The target is a Ppx/GppA phosphatase domain-containing protein from Pseudomonadota.

Target sequence: MSITLHIGQEQTTVTSDASTLVLDLGSTRTAHAFFRHTPPTLGELENAIMAVEDEVTRARSLVAGDPTLETTGMAIREIALLAGVRDQPVMELSIEAVERMFDLLAALVQGRPASSAGLPNTREFAATLLILREFMHHLQFAAIRIADTDA

Starting minibinder sequence: SYQEKLEKVEKIGSEIYEGVMAFIKKAMRKVIAEEPENAAQLLIFLRFKSDELVDLFHEFNAYFKAGNLEGMKKIIELFLEILQEVKDAIN

This is the structural model for those sequences.
């Protein structure tokens, strides 16, 4: 049993064989709702975290059967490449790698210089990474498989 | 029955989890609004405790699936310890 996650600009969808759940989260939607600064302030990030948590937990019943998590989305593929996953048709992005990326974002938000070299400096990237991290963390996914849309 | 006890403790533990999480989020909102001098340190602490609580909830649910009532009760004690730590941190 697999679940497909798609983080779009205005919506995030969680799709099983039986149904699709639409979350009111998106790279553009979430960034514009919560982030007025680039990078976001700490307060902006924490407010966004709380809101994203509330939304992603709506998917808890869909994942009760311990499904595998998959995506064909380019946004999540970009995160995987930045995290150092080898560029190949099917990639796997671990929660550990997502957590490291999220820690880099949090360091930028706090004004620490060590992380500036590796991440896109856009609110939309921050929102996408936040949505992915909260989804995987709260729903207990160890990894997400990233398939090629042309495969 | 044992199954009935498991389900009752699962319900109680889940309610406690939700209450502790709600308290942490309320504390976060207060720190954001009031901007105390140590706001950054408090927000980092609160996020760390929120993440710890989620990990414990996953363990709680694993104990429930395994039918381990004693493990579930132990985790509930840890939920309450997190609540007390947060209360102490925000006075």
């Amino acid at each position: 049993m697999s679940i497909t996650l798609h983080i779009g600009q205005e919506q995030t969808t969680v799709t099983s064989d039986a149904s699709t759940l639409v979350l009111d989260l998106g790279s553009t939607r979430t960034a514009h709702a919560f982030f007025r600064h680039t990078p976001p302030t700490l307060g902006e990030l924490e407010n966004a975290i709380m809101a994203v948590e509330d939304e992603v937990t709506r998917a808890r019943s869909l994942v009760a059967g311990d499904p595998t998590l998959e995506t064909t989305g380019m946004a999540i593929r970009e995160i995987a490449l930045l995290a150092g996953v080898r560029d190949q048709p099917v990639m796997e992005l671990s929660i550990e790698a997502v957590e490291r990326m999220f820690d880099l974002l949090a360091a930028l938000v706090q004004g620490r210089p060590a992380s500036s070299a590796g991440l896109p400096n856009t609110r939309e990237f921050a929102a996408t990474l936040l949505i992915l991290r909260e989804f995987m963390h709260h729903l207990q996914f160890a990894a997400i498989r990233i398939a090629d849309t042309d495969a | 029955s044992y199954q009935e006890k498991l389900e009752k403790v699962e319900k109680i533990g889940s309610e406690i989890y939700e209450g502790v999480m709600a308290f942490i989020k309320k504390a976060m909102r207060k720190v954001i609004a009031e901007e105390p001098e140590n706001a950054a340190q408090l927000l980092i602490f609160l996020r760390f405790k929120s993440d710890e609580l989620v990990d414990l909830f996953h363990e709680f649910n694993a104990y429930f699936k395994a039918g381990n009532l004693e493990g579930m009760k132990k985790i509930i004690e840890l939920f309450l310890e997190i609540l007390q730590e947060v209360k102490d941190a925000i006075n």

All structures and binding effects described here are computed predictions, not experimental observations.

The first mutant is I44F/H58Y/K65A. All three positions lie on the binder's second helix, where I44 packs against target Q110, H58 rests on target Q140, and K65 forms a salt bridge with target D66. Binding to the target under I44F/H58Y/K65A is predicted to be severely impaired, and no reliable bound arrangement emerges. The larger aromatic rings may crowd their sites, and alanine cannot make the salt bridge, but the loss cannot be assigned to any one mutation. The starting design remains the parent sequence, the best design so far and the one on which the next mutant is built.

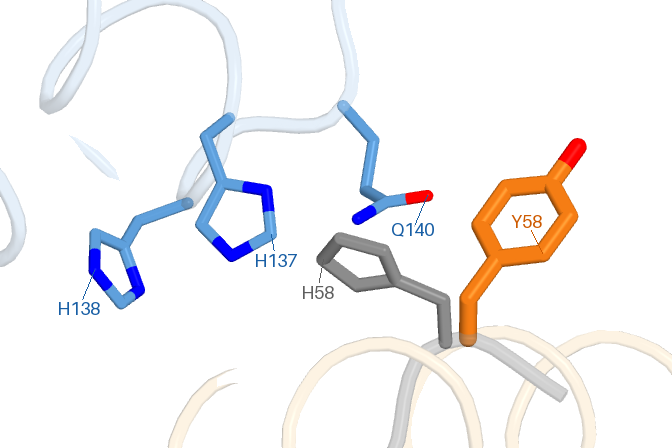
H58Y beside target H137, H138 and Q140, with the old side chain in gray, the new one in orange and target residues in blue. The close-ups each come from a single predicted structure, whose polar contacts are dashed; the discussion ignores those that don't recur across predictions.

Next is R29W, on the binder's first helix, where the arginine packs against target M50. The predicted affinity class for R29W is heavily compromised, and the model cannot place the binder with confidence. Tryptophan might seem a natural partner for methionine, but arginine can lay its flexible carbon chain on a hydrophobic neighbor while keeping its charge in water. A broad, rigid ring may be unable to fit the same space. The mutation is discarded.

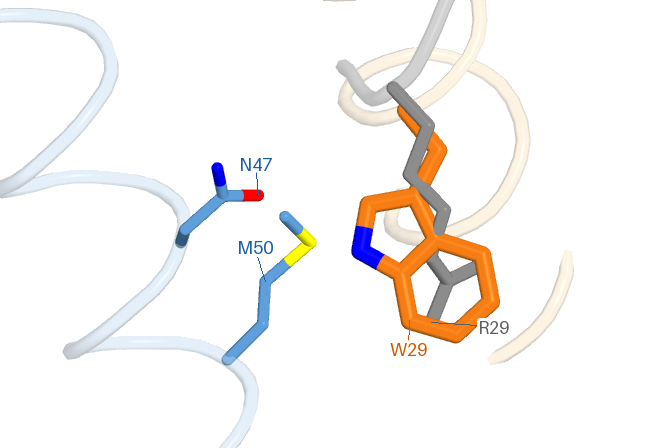
R29W with target N47 and M50.

K25L/R47E changes a basic residue on each of the first two helices. Binder K25 packs on target M50 and E53 and forms salt bridges with E53 and D54, while binder R47 both packs against target E46 and pairs with its charge. In silico, this variant's affinity falls far below that of the parent sequence, with no dependable docking. Leucine cannot form salt bridges, and glutamate would bring a negative charge up to E46. Either could be costly on such an acidic surface, and this mutant does not separate them. Neither is kept.

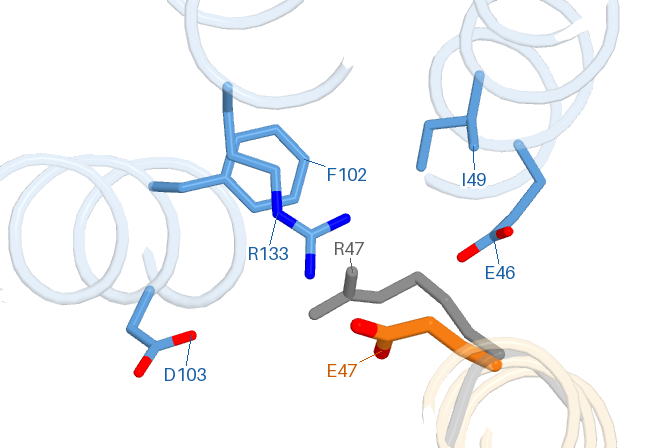
R47E, overlaid on the parent sequence's bound structure, with target E46, I49, F102, D103 and R133.

R47Y changes only the arginine that pairs with target E46. The sequence containing R47Y is predicted to bind much more loosely, and its position on the target is uncertain. Tyrosine offers packing surface and a hydroxyl group, but it has neither the positive charge nor the flexibility of arginine. Losing the salt bridge is a likely part of the cost, and the ring may also fit poorly. R47 stays.

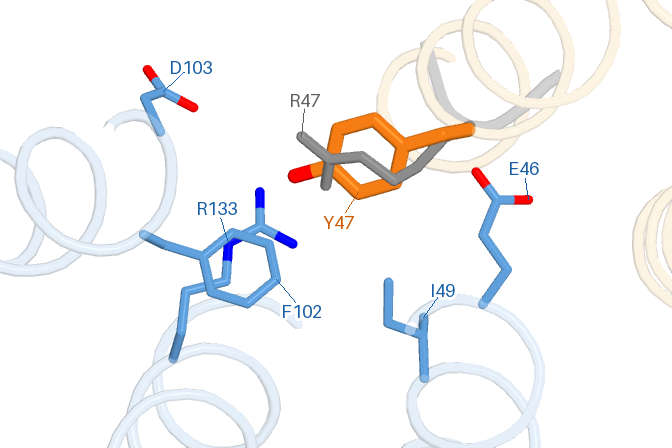
R47Y with target E46, I49, F102, D103 and R133.

E18D/I90T involves more peripheral positions. E18, on the binder's first helix, only grazes target R60, and I90, on the third helix, has no lasting contact with the target. In the model, this pair of mutations favors binding. Neither D18 nor T90 makes a steady contact, although binder R47 now also packs on target I49. A small adjustment in how the helices sit could be responsible, but the contacts at the mutated positions do not explain the gain. Both mutations enter the parent sequence.

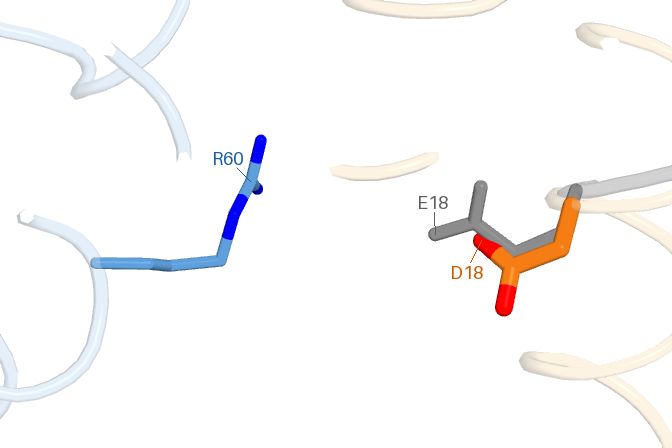
E18D with target R60.

L43I alters a second-helix leucine that packs against target L42 and E46. The model says L43I strengthens the interface with the target. Isoleucine touches the same residues, so no new partner accounts for the improvement. It is the same size as leucine but branches closer to the backbone, which may give a subtly better fit in this particular sequence. L43I is carried forward.

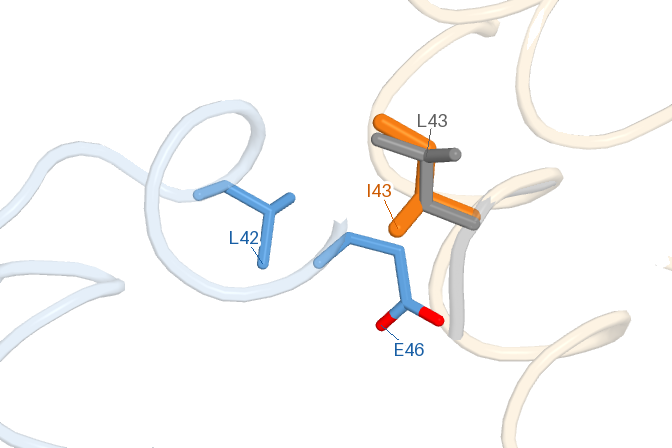
L43I with target L42 and E46.

S50K replaces a small serine on the binder's second helix that only just reaches target E53. Binding to the target under S50K is predicted to improve. The lysine packs against E53 and forms a salt bridge with it, and binder R47 no longer sits close to the like charge of target R133. The likely lesson is that a short polar residue at the edge of an acidic patch can leave an opportunity that a long, basic side chain is able to use. K50 joins the parent sequence.

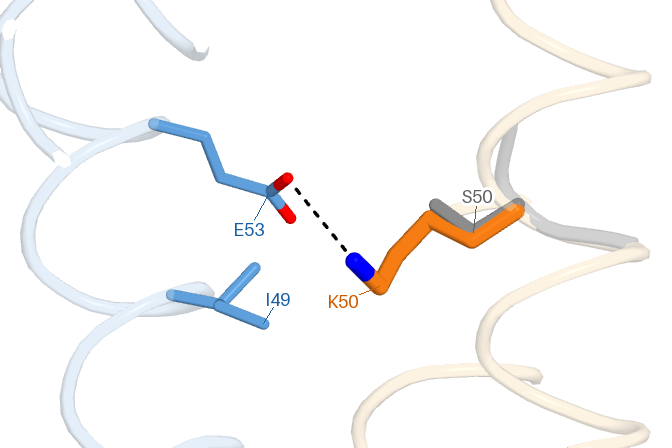
S50K with target I49 and E53.

K25P changes the first-helix lysine that, in the starting design, lies against target M50 and pairs with E53 and D54. The computed affinity class for K25P is severely compromised, and no convincing complex is found. Proline removes both the charge and the reach of lysine. It also lacks the backbone NH needed for helical hydrogen bonding, so it may distort the helix itself. The result therefore cannot tell us how much the charge alone is worth. K25 is retained.

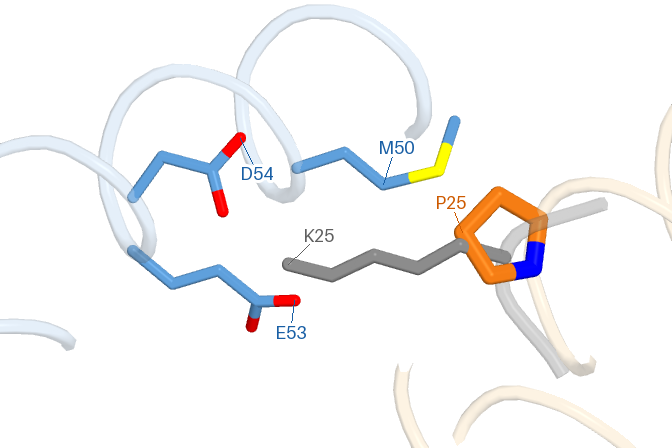
K25P, overlaid on the parent sequence's bound structure, with target M50, E53 and D54.

K26Q/I43L combines a mutation at first-helix K26, which has no steady target contact, with a return to leucine at the position that packs on target L42 and E46. In silico, this variant's affinity is on par with that of the parent sequence. Q26 also stays clear of the target, and L43 keeps the partners that isoleucine had. Unlike its neighbor K25, the lysine at 26 has no salt bridge to the target to lose. The parent sequence is unchanged.

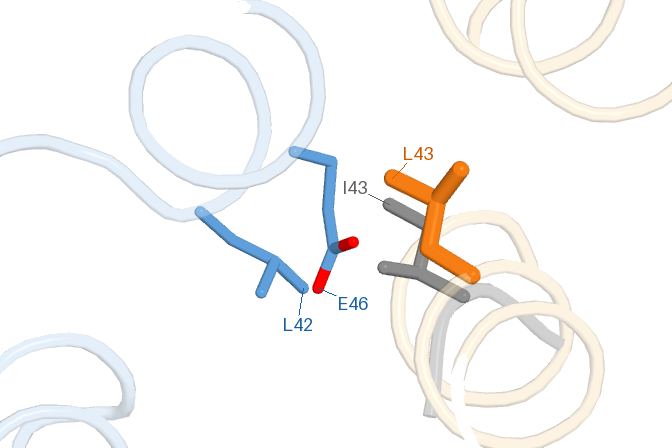
I43L with target L42 and E46.

K73F lies on the binder's third helix, where the lysine makes no sustained contact with the target. The sequence containing K73F is expected to bind about as tightly as the parent sequence. The phenylalanine makes no steady contact either, and a hydrophobic ring presumably adds little when there is no target surface for it to cover. The mutation is not adopted.

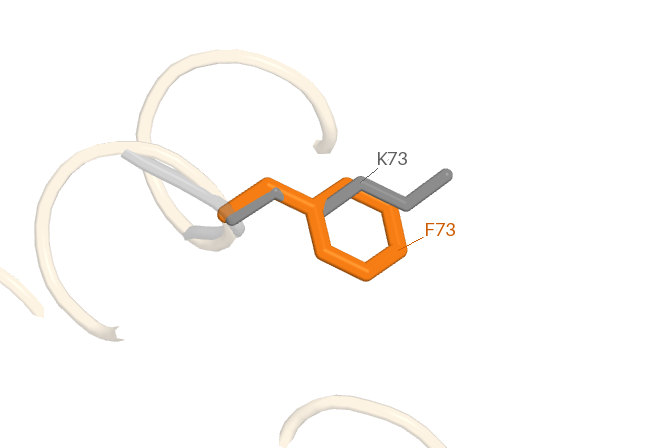
K73F, with no target residue near enough to be shown.

K65R exchanges one basic residue for another at the second-helix position that forms a salt bridge with target D66. At this edge of the binding region, K65R has a neutral predicted influence on binding. The arginine loses the D66 salt bridge and merely brushes target Q140. That suggests the bridge contributes little, as is common for ion pairs exposed to water. It also hints that the lost bridge was not the main problem in I44F/H58Y/K65A, although alanine was never tried alone. The parent sequence keeps K65.

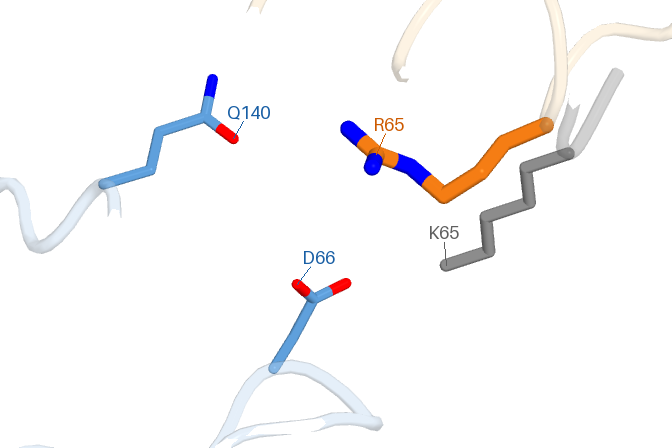
K65R with target D66 and Q140.

In M21L/I43L, the first-helix methionine being replaced lightly touches target E53, while I43 packs on target L42 and E46. The model says M21L/I43L weakens the interface. L21 still grazes E53 and L43 keeps the same partners, so the contacts offer no explanation. Because I43L was tolerated alongside K26Q, suspicion falls on M21L, where a branched side chain may pack less well than flexible methionine. The mutant is set aside.

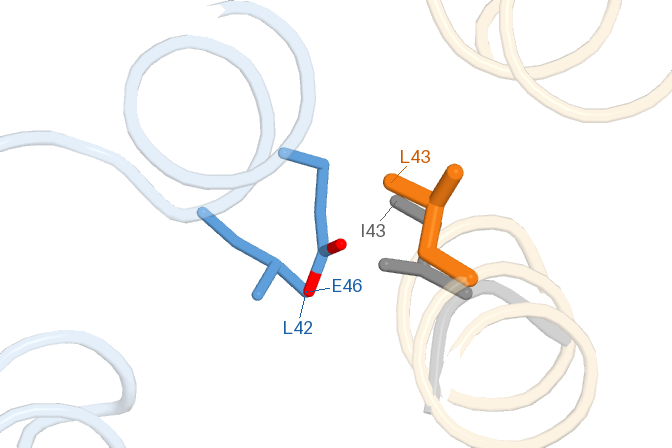
The I43L mutation of M21L/I43L, with target L42 and E46.

R47S puts a small polar residue in place of the second-helix arginine that packs on target E46 and forms a salt bridge with it. Binding to the target under R47S is predicted to be impaired. Serine makes a hydrogen bond to E46, but the packing and the salt bridge are gone. Since both bulky tyrosine and small serine fall short here, the position seems to call for arginine's combination of length and positive charge. R47 stays in the parent sequence.

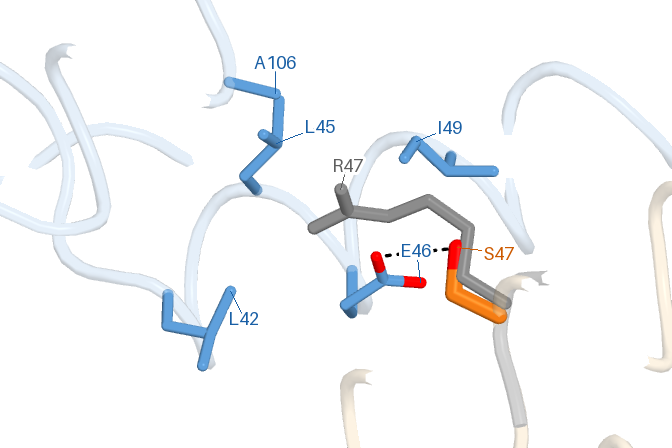
R47S with target L42, L45, E46, I49 and A106.

I43L now appears alone, again replacing the isoleucine that rests against target L42 and E46. The predicted affinity class for I43L is essentially unaltered. Leucine packs on the same residues, and the earlier advantage of isoleucine is not evident in this background, which now includes K50. The result also supports the inference that M21L was the costly part of M21L/I43L. The parent sequence retains I43.

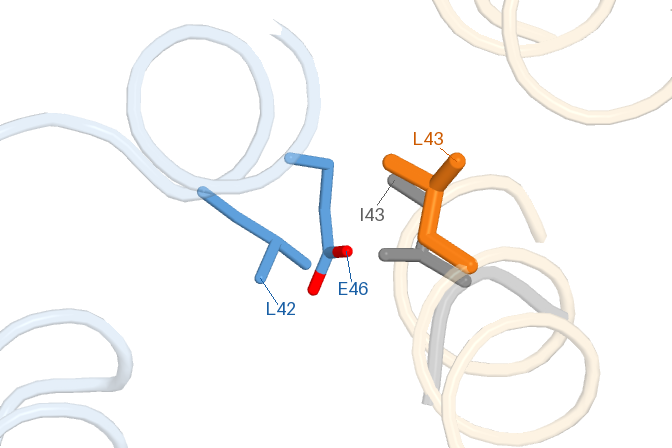
I43L as a single mutation, with target L42 and E46.

The next mutant is S14T/M28K/I43L. On the binder's first helix, S14 has no steady target contact and M28 packs against target E46 and M50, while second-helix I43 packs on L42 and E46. In silico, this variant's affinity improves over that of the parent sequence. T14 stays off the target and L43 keeps the same partners. K28 preserves the packing on M50 and adds a salt bridge to E46. Elsewhere, binder K50 gains a salt bridge with target E134, though it also comes near the like charge of R133, and binder D51 comes near the like charge of E134.

M28K is an appealing explanation, since lysine can cover a hydrophobic neighbor much as methionine does while also pairing with an acid. It is not tested alone, however, so the gain belongs to the combination. All three mutations pass into the parent sequence.

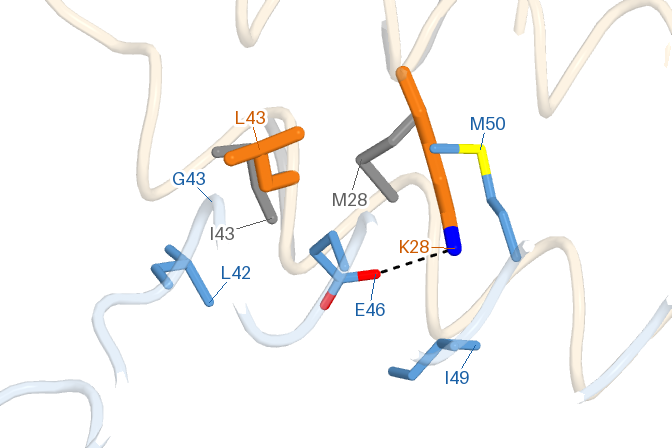
M28K and I43L with target L42, G43, E46, I49 and M50.

A40Y/D51W/D55Y introduces three aromatic residues along the second helix. Binder A40 is in slight contact with target L42. D51 forms a salt bridge with target R133, packs on H137 and lies near E134, and D55 hydrogen-bonds to H137. The sequence containing these mutations is predicted to bind far more loosely, with no trustworthy placement on the target. Large rings may clash where short side chains fitted, and replacing the aspartates gives up their polar pairings. The individual costs are unknown, and none of the mutations is kept.

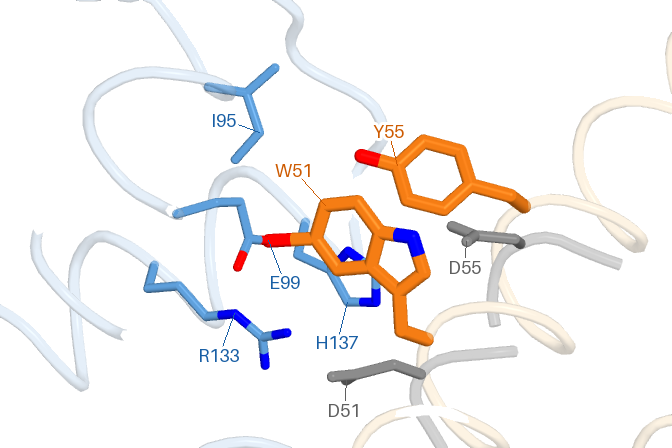
D51W and D55Y with target I95, E99, R133 and H137.

L43I is tried on the parent sequence that now carries T14 and K28, with the leucine packing on target L42 and E46. Here, L43I within the binding region disfavors predicted binding. Isoleucine touches the same residues, and binder K28 gains packing against E46, so the contacts do not account for the decline. Positions 28 and 43 both meet E46, and changing one may alter which shape suits the other. Isoleucine has now been predicted to be better than, equal to and worse than leucine in different backgrounds, which shows why a mutation is worth retesting after its neighbors change. L43 stays.

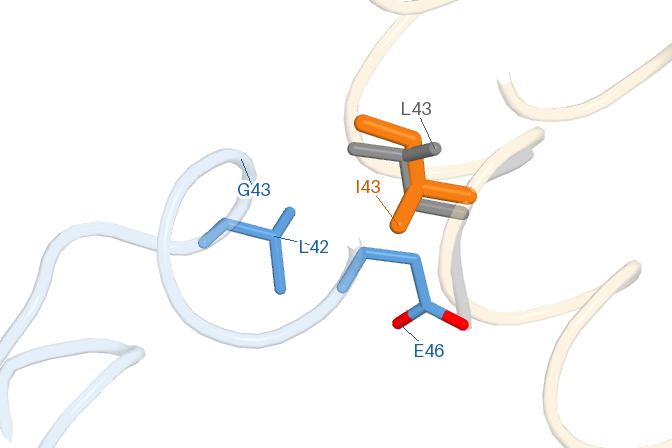
L43I with target L42, G43 and E46.

The best design overall is the one produced by S14T/M28K/I43L. It differs from the start by S14T/E18D/M28K/S50K/I90T, has a confidently modelled interface, and is predicted to bind far better than the starting design.

Final sequence: SYQEKLEKVEKIGTEIYDGVMAFIKKAKRKVIAEEPENAAQLLIFLRFKKDELVDLFHEFNAYFKAGNLEGMKKIIELFLEILQEVKDATN

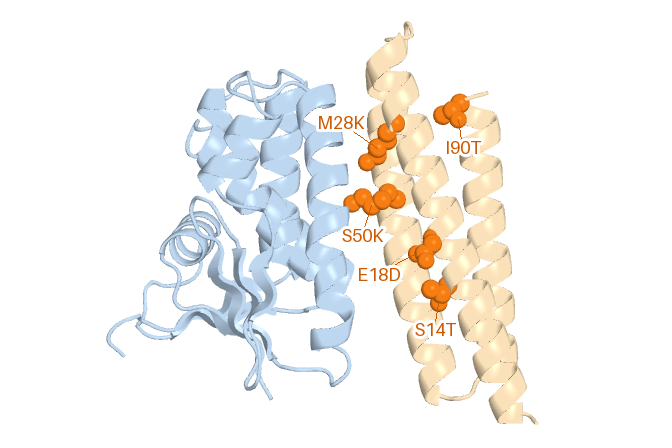
The whole final complex, with the target in pale blue, the binder in pale orange and the side chains that differ from the start as orange spheres.

For this target, the predictions favor long, flexible, basic side chains facing the acidic helix that bears E46, E53 and D54. Binder K28 and R47 pair with E46, K25 with D54, and K50 with E53 and the nearby E134. These residues also supply packing, with K25, K28 and R29 lying against target M50 and R47 against I49. Single mutations give the clearest support for arginine at 29 and 47 and lysine at 50.

Around this charged center, the favored design uses aliphatic side chains: binder I32 on target G43, L43 on L42 and E46, I44 on Q110, and V54 on H137 and H138. Leucine is preferred at 43 in the final background, and methionine appears preferable to leucine at 21. Short acidic residues serve the neighboring patch, where binder D51 pairs with target R133 and D55 hydrogen-bonds to H137. Binder H58 bonds to the backbone of H137 and packs on H138 and Q140. These last three positions were changed only in combinations, so their individual importance is uncertain. Position 65 accepts lysine or arginine, and the mutations tried at 26 and 73 make little predicted difference.

The predictions argue against proline within the first helix and against stripping positive charge from the residues that face the target's acids. They also argue against adding bulk at the interface for its own sake, since every mutant that places a new large aromatic residue there is predicted to bind far worse.